# Tuning a minibinder against activating signal cointegrator

The target is activating signal cointegrator, and the sequence used here may cover just one of its domains.

Target sequence: MTSERRPEVHDLKSDPIPFEDAWSGSKKAEVRVNDRNFQVRDWLFVREFREGRVQDREFMARITHIQSGYGLPENLVVLSFQIHEWYVEGQCVTDEQAPVADAYALDIGP

The site is a surface of beta strands and neighboring loops that mixes hydrophobic and charged side chains. A 65-residue minibinder meets it mainly through its first and third helices.

Starting binder: PPPPRRFSKERLLVILTNLFDVYGGSAADAERFLRRLVGADDPEESVSEEEAFRILNEAVNRLDQ

This is the structural model for those sequences.
Amino acid sequence: MTSERRPEVHDLKSDPIPFEDAWSGSKKAEVRVNDRNFQVRDWLFVREFREGRVQDREFMARITHIQSGYGLPENLVVLSFQIHEWYVEGQCVTDEQAPVADAYALDIGP
Amino acid sequence: PPPPRRFSKERLLVILTNLFDVYGGSAADAERFLRRLVGADDPEESVSEEEAFRILNEAVNRLDQ
Repeated sequence: MTSERRPEVHDLKSDPIPFEDAWSGSKKAEVRVNDRNFQVRDWLFVREFREGRVQDREFMARITHIQSGYGLPENLVVLSFQIHEWYVEGQCVTDEQAPVADAYALDIGP
Repeated sequence: PPPPRRFSKERLLVILTNLFDVYGGSAADAERFLRRLVGADDPEESVSEEEAFRILNEAVNRLDQ
């Protein structure tokens, strides 16, 4: 442990494409300027952000690992995260809205 | 510029309840925590975003001890 402080919740905004990739589970890491002193066990409250406005989708994730060095610019980190909860319009995701294979396969048919 | 989104107390409680559950707390604990920070008899339905994140940070700080 390089520093000791209590965990924090960080409010982050994400553009629609990377947001969707994280929401669906394809993207499990976030590249950020470390202007918040991110630490493992902090939470990311990530809000979809388009054209200067927060949209209806958000998720809460826990930072599980932070990568720096290895040729990265000194002010950048890679935050590995695990999503704990998904929200639409401030409510927990319902089965109809859940990012699961069954929900996405319904209209594709057999 | 469009006004910043407000955080309804209902929305904040949903999020707090999920955080408390992660740390082994109950929904009742989350509600009691919110009432203590906002005020038990506060008639407003929402708080500013700044206040919402202050409350979430306080919760995580206390829970992850």

Every structure and binding outcome below comes from prediction rather than measurement. Each trial mutates the running best binder, initially the starting design, and is compared with it.

## Trial 1. What does serine 8 to arginine do?

Predicted affinity is essentially unchanged, and serine stays. Neither side chain makes a lasting contact with the target from this loop position.

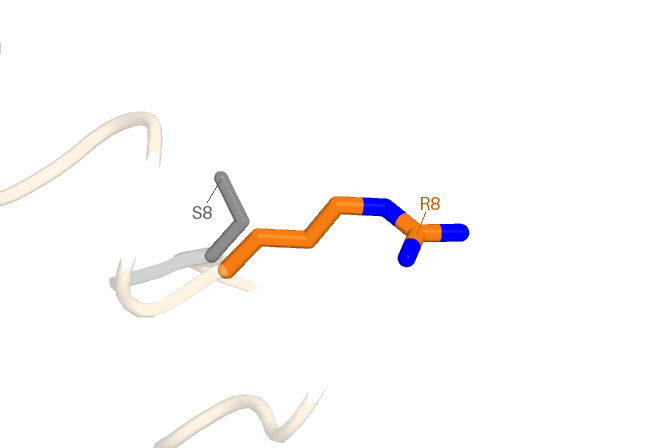
Serine 8 to arginine, with no target residue close enough to draw; close-ups show the old side chain in gray, the new one in orange and target residues in blue. These views use one predicted model apiece and draw its polar contacts as dashes; the text counts only contacts that most of the models share.

## Trial 2. How do arginine 11 to glutamate, tyrosine 23 to lysine and valine 60 to alanine fare together?

Predicted affinity falls sharply, and the mutations are dropped. Beforehand, Arg11 pairs with target Glu58, Tyr23 hydrogen-bonds to and rests against target Trp43, and Val60 touches target Pro7, Val9 and Trp43. The variant cannot be placed reliably. Thinner packing around Trp43 is a plausible cause, but no single mutation can be blamed.

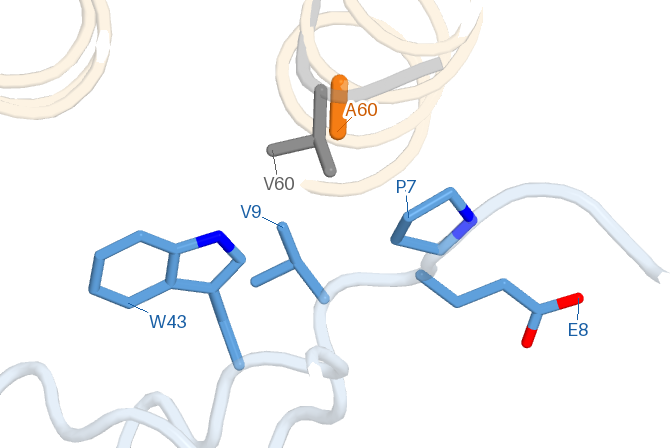
Valine 60 to alanine, laid onto the earlier pose, with target Pro7, Glu8, Val9 and Trp43.

## Trial 3. What follows from phenylalanine 53 to asparagine?

The variant is predicted to bind far more weakly. Phe53, on the binder's third helix, lies against target Val9, Asp11 and Phe45. Asparagine trades that packing for a hydrogen bond to the Val9 backbone, apparently poor compensation for a broad nonpolar ring.

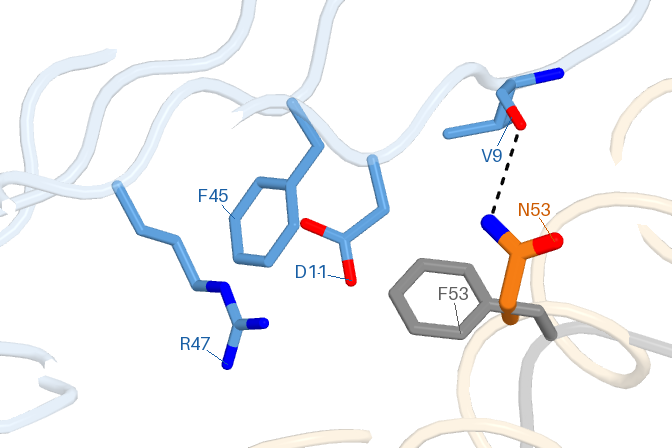
Phenylalanine 53 to asparagine, with target Val9, Asp11, Phe45 and Arg47.

## Trial 4. What about phenylalanine 53 to leucine?

The calculation strongly disfavors it. Leucine still touches target Val9 and Asp11 but loses Phe45. Being hydrophobic is seemingly not enough here: the ring's reach, or its contact with another aromatic ring, probably matters.

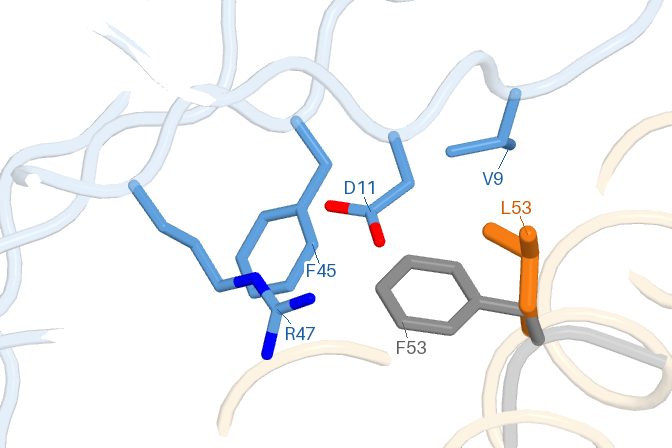
Phenylalanine 53 to leucine, with target Val9, Asp11, Phe45 and Arg47.

## Trial 5. What comes of glutamate 10 to arginine, phenylalanine 53 to leucine and asparagine 57 to leucine?

Predicted affinity is much lower, and no dependable binding arrangement emerges. In the running best, Glu10 only grazes target Gln91, while Asn57 contacts target Glu8 and Val9 and hydrogen-bonds to the Val9 backbone. A leucine side chain cannot form such a bond. However, Leu53 is already very costly alone, so the effects of the other mutations remain unknown.

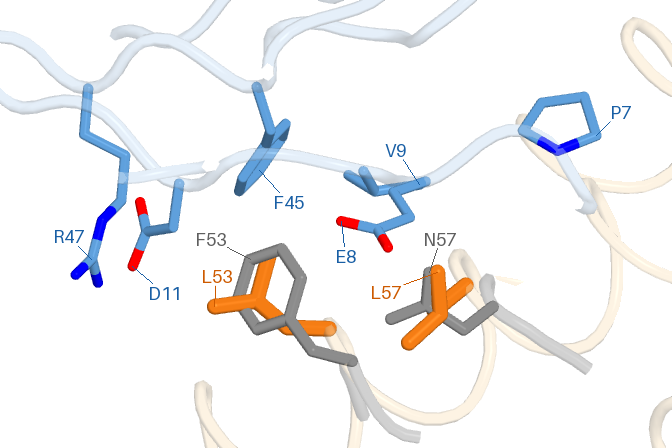
Phenylalanine 53 to leucine and asparagine 57 to leucine, with target residues including Glu8, Val9 and Phe45.

## Trial 6. How does phenylalanine 53 to alanine fare?

The predicted effect is strongly negative, leaving the binder's placement uncertain. A methyl group presumably cannot fill the space against target Val9, Asp11 and Phe45. The binder keeps Phe53.

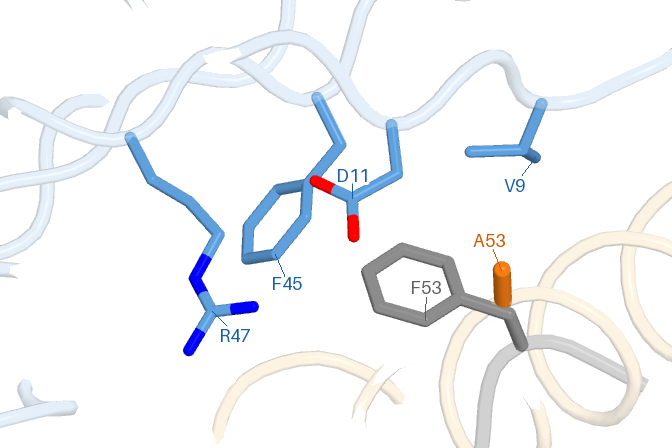
Phenylalanine 53 to alanine, with target Val9, Asp11, Phe45 and Arg47.

## Trial 7. What happens with isoleucine 15 to alanine, asparagine 57 to aspartate and asparagine 61 to phenylalanine?

Predicted affinity falls steeply, with no trustworthy model of the complex, and the starting design stands. Its Ile15 nestles against target Phe45 and Tyr87, its Asn57 against target Glu8 and Val9, and its Asn61 against target Arg6. Lost hydrophobic packing, a negative charge near Glu8 or added bulk near Arg6 could each contribute.

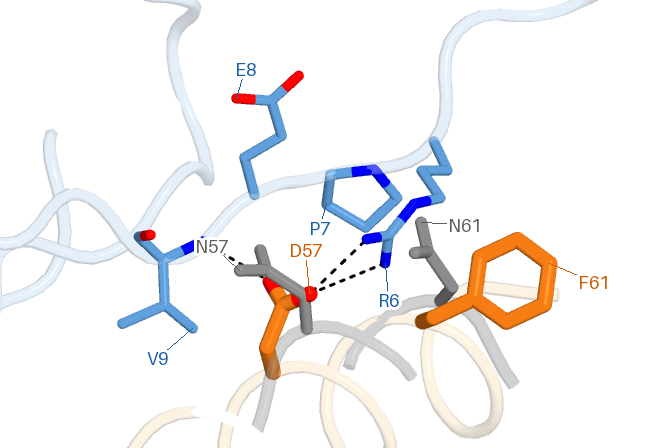
Asparagine 57 to aspartate and asparagine 61 to phenylalanine, with target Arg6, Pro7, Glu8 and Val9.

## Trial 8. What does arginine 11 to serine do?

Predicted affinity rises, and this variant becomes the running best. Arg11, on the binder's first helix, forms a salt bridge with target Glu58 but also sits near the positive target Arg47. Serine gives up both interactions and keeps the contact with target Gly90. Relief from repulsion may outweigh the lost salt bridge.

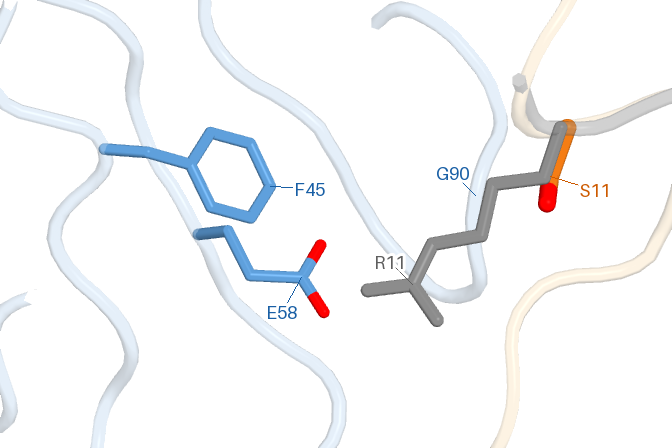
Arginine 11 to serine, with target Phe45, Glu58 and Gly90.

## Trial 9. What is the effect of phenylalanine 7 to methionine?

This variant is predicted to bind more weakly, so Phe7 stays. The ring reaches from a binder loop to target Phe45, whereas methionine finds no stable contact. A flexible chain probably suits this aromatic neighbor less well than a flat ring.

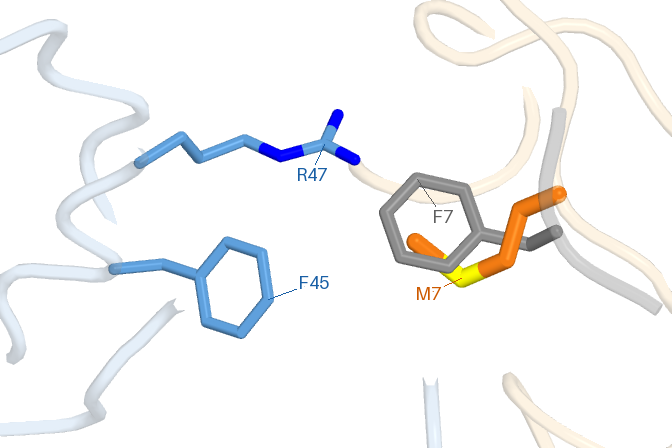
Phenylalanine 7 to methionine, with target Phe45 and Arg47.

## Trial 10. How does glutamine 65 to methionine fare?

It is heavily disfavored by the calculation and is discarded. Gln65, the binder's last residue, only brushes target Arg6, yet the variant has no reliable placement. The contacts do not explain so large an effect.

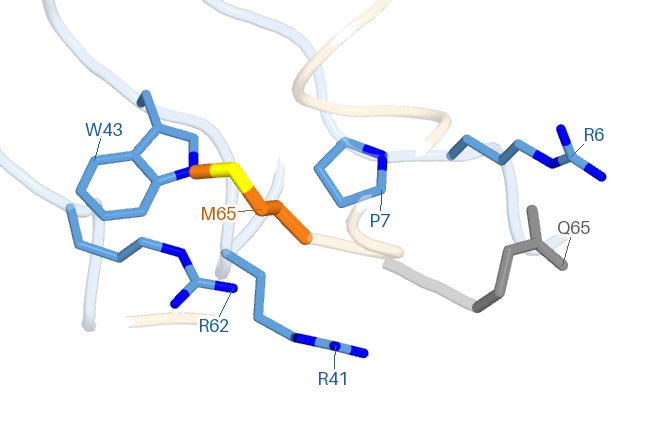
Glutamine 65 to methionine, laid onto the earlier pose, with target Arg6, Pro7, Arg41, Trp43 and Arg62.

## Trial 11. What follows from asparagine 61 to alanine?

Predicted affinity holds about level, and the running best is unchanged. Both residues touch target Arg6 from the third helix, suggesting that the amide adds little.

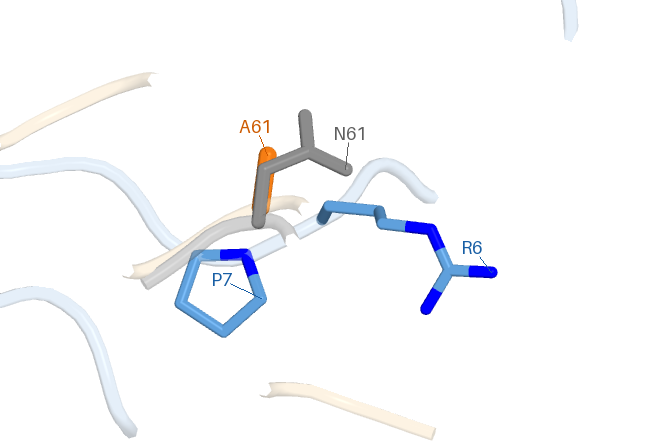
Asparagine 61 to alanine, with target Arg6 and Pro7.

## Trial 12. What about asparagine 18 to methionine?

The predicted effect is roughly neutral, and the variant is set aside. On the binder's first helix, Asn18 touches target Glu85 and hydrogen-bonds to target Tyr87. Methionine loses that bond but spreads across target Trp43, Met60, His84 and Glu85, while binder Leu19 loses contact with Met60. The gains and losses may cancel.

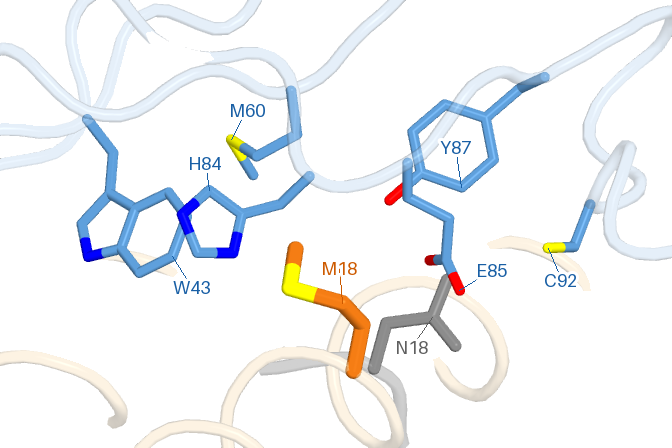
Asparagine 18 to methionine, with target residues including Trp43, Met60, His84, Glu85 and Tyr87.

## Trial 13. What comes of arginine 5 to lysine, glutamate 10 to asparagine and valine 22 to threonine?

Predicted affinity is far lower, and none is kept. Lys5 replaces a glancing contact with target Val54 with a salt bridge to target Asp56, and position 10 still skims target Gln91. Thr22 meets target Trp43 as valine does, but brings a hydroxyl to a largely nonpolar contact, which may be costly.

Elsewhere, binder Asn18 shifts its hydrogen bond from target Tyr87 to Glu85, binder Val14 gains target Cys92, and binder Leu19 loses target Met60. The cause cannot be isolated.

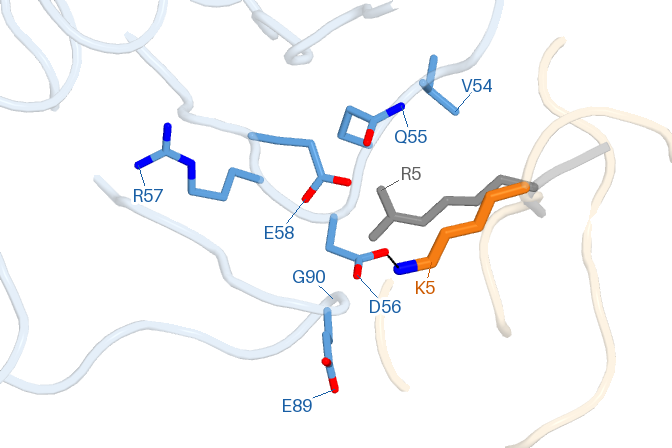
Arginine 5 to lysine, with target residues including Val54, Gln55 and Asp56.

## Trial 14. What does leucine 56 to tyrosine do?

The variant is predicted to bind much more weakly, and leucine remains. Leu56 sits against target Val9 from the third helix, whereas the tyrosine variant finds no convincing fit. The larger, polar-tipped ring may crowd the interface or the binder's own helices.

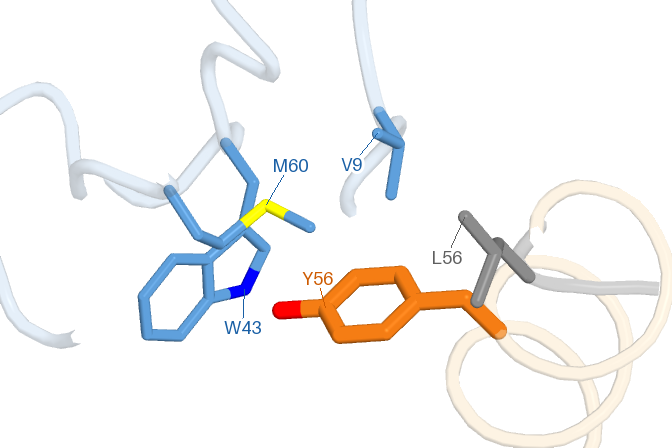
Leucine 56 to tyrosine, with target Val9, Trp43 and Met60.

## Trial 15. How do serine 11 to valine, leucine 56 to alanine and aspartate 64 to serine fare together?

Their predicted effect is large and negative, and they are dropped. In the running best, Ser11 touches target Gly90, Leu56 touches target Val9, and Asp64 rests on target Pro7 while forming a salt bridge with target Arg41. Losing that charge pair or the leucine packing could be responsible, but the variant's structure is too uncertain to show new contacts.

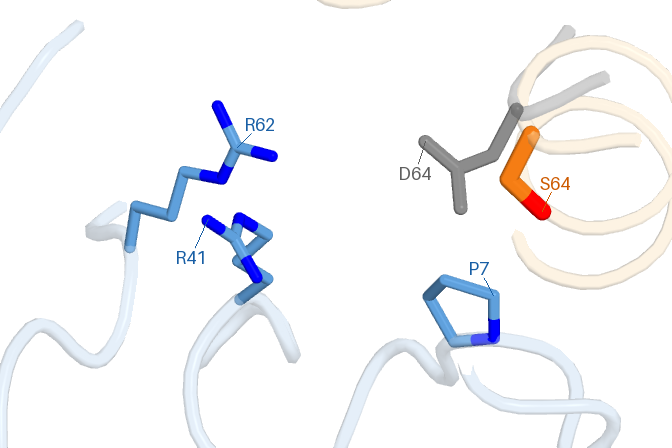
Aspartate 64 to serine, with target Pro7, Arg41 and Arg62.

## Trial 16. What happens with asparagine 18 to methionine, glutamate 49 to aspartate and asparagine 61 to alanine?

Predicted affinity is higher, and all three join Ser11 in the running best. Met18 again exchanges the hydrogen bond to target Tyr87 for packing across target Trp43, Met60, His84 and Glu85. Asp49, like glutamate, pairs with target Arg47 near the negative target Asp11, and Ala61 still touches target Arg6. Binder Val60 gains target Glu8, while binder Leu19 loses target Met60.

Met18 and Ala61 are each neutral alone, and Asp49 is untested alone. The gain may therefore come from the shorter acid or from the combination.

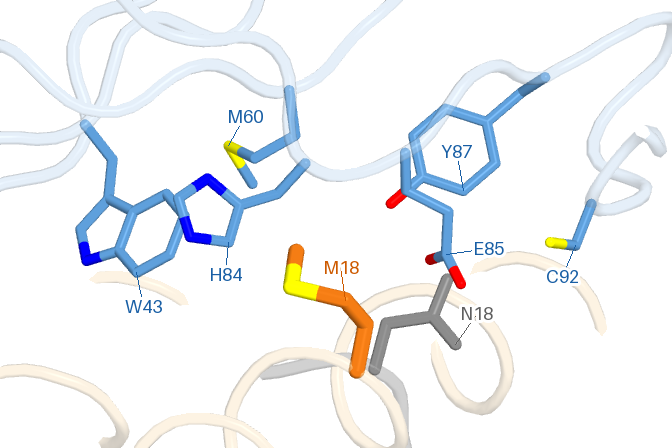
Asparagine 18 to methionine, with target residues including Trp43, Met60, His84 and Glu85.

## Trial 17. What is the effect of valine 47 to isoleucine?

Predicted affinity hardly moves, and valine stays. Neither residue engages the target consistently from this binder loop.

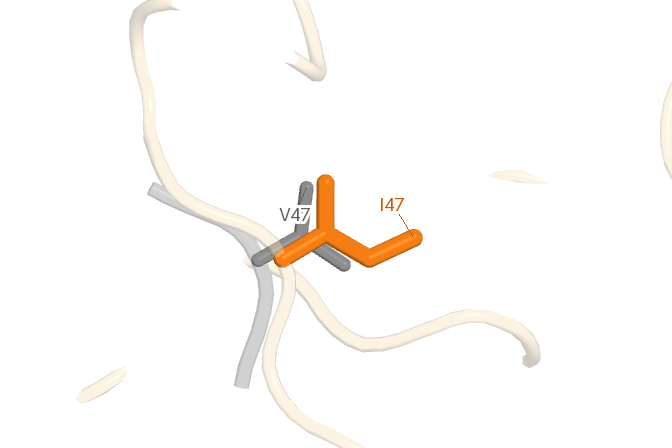
Valine 47 to isoleucine, with no target residue near enough to draw.

## The overall best design

The best design comes from trial 16 and carries arginine 11 to serine, asparagine 18 to methionine, glutamate 49 to aspartate and asparagine 61 to alanine. It is predicted to bind far more tightly than the start, with a confidently modelled interface.

Final sequence: PPPPRRFSKESLLVILTMLFDVYGGSAADAERFLRRLVGADDPEESVSDEEAFRILNEAVARLDQ

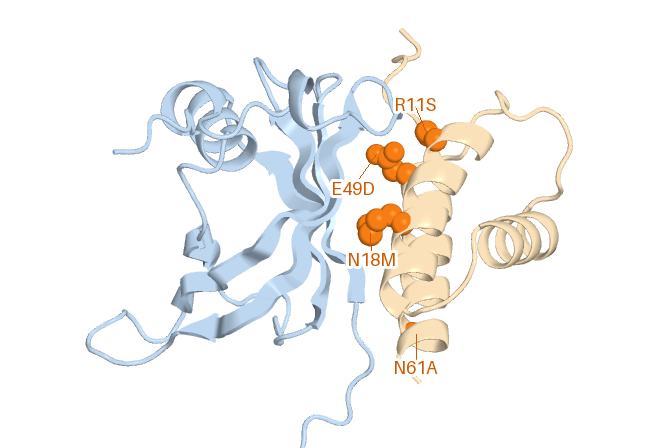
The final complex, with the target in pale blue, the binder in pale orange and side chains that differ from the start as orange spheres.

## What this target wants from a binder

The predictions favor hydrophobic cover over target Val9, Trp43, Phe45 and Tyr87. Single mutations give the clearest support for binder phenylalanines at 53 and 7, both against target Phe45, and for leucine over tyrosine at 56. Binder Ile15, Val22, Tyr23 and Val60 extend this packing, while Asn57 bonds to the target backbone and Asp64 pairs with target Arg41. These look worth keeping, though they are tested only in combinations.

Around that core, the calculation favors a small serine over arginine at binder position 11. It also favors methionine at 18, aspartate at 49 and alanine at 61 as a set.

The predictions argue against shrinking binder Phe53, replacing Phe7 or Gln65 with methionine, and probably against placing positive charge beside target Arg47. A new hydrogen bond or salt bridge does not by itself ensure higher predicted affinity.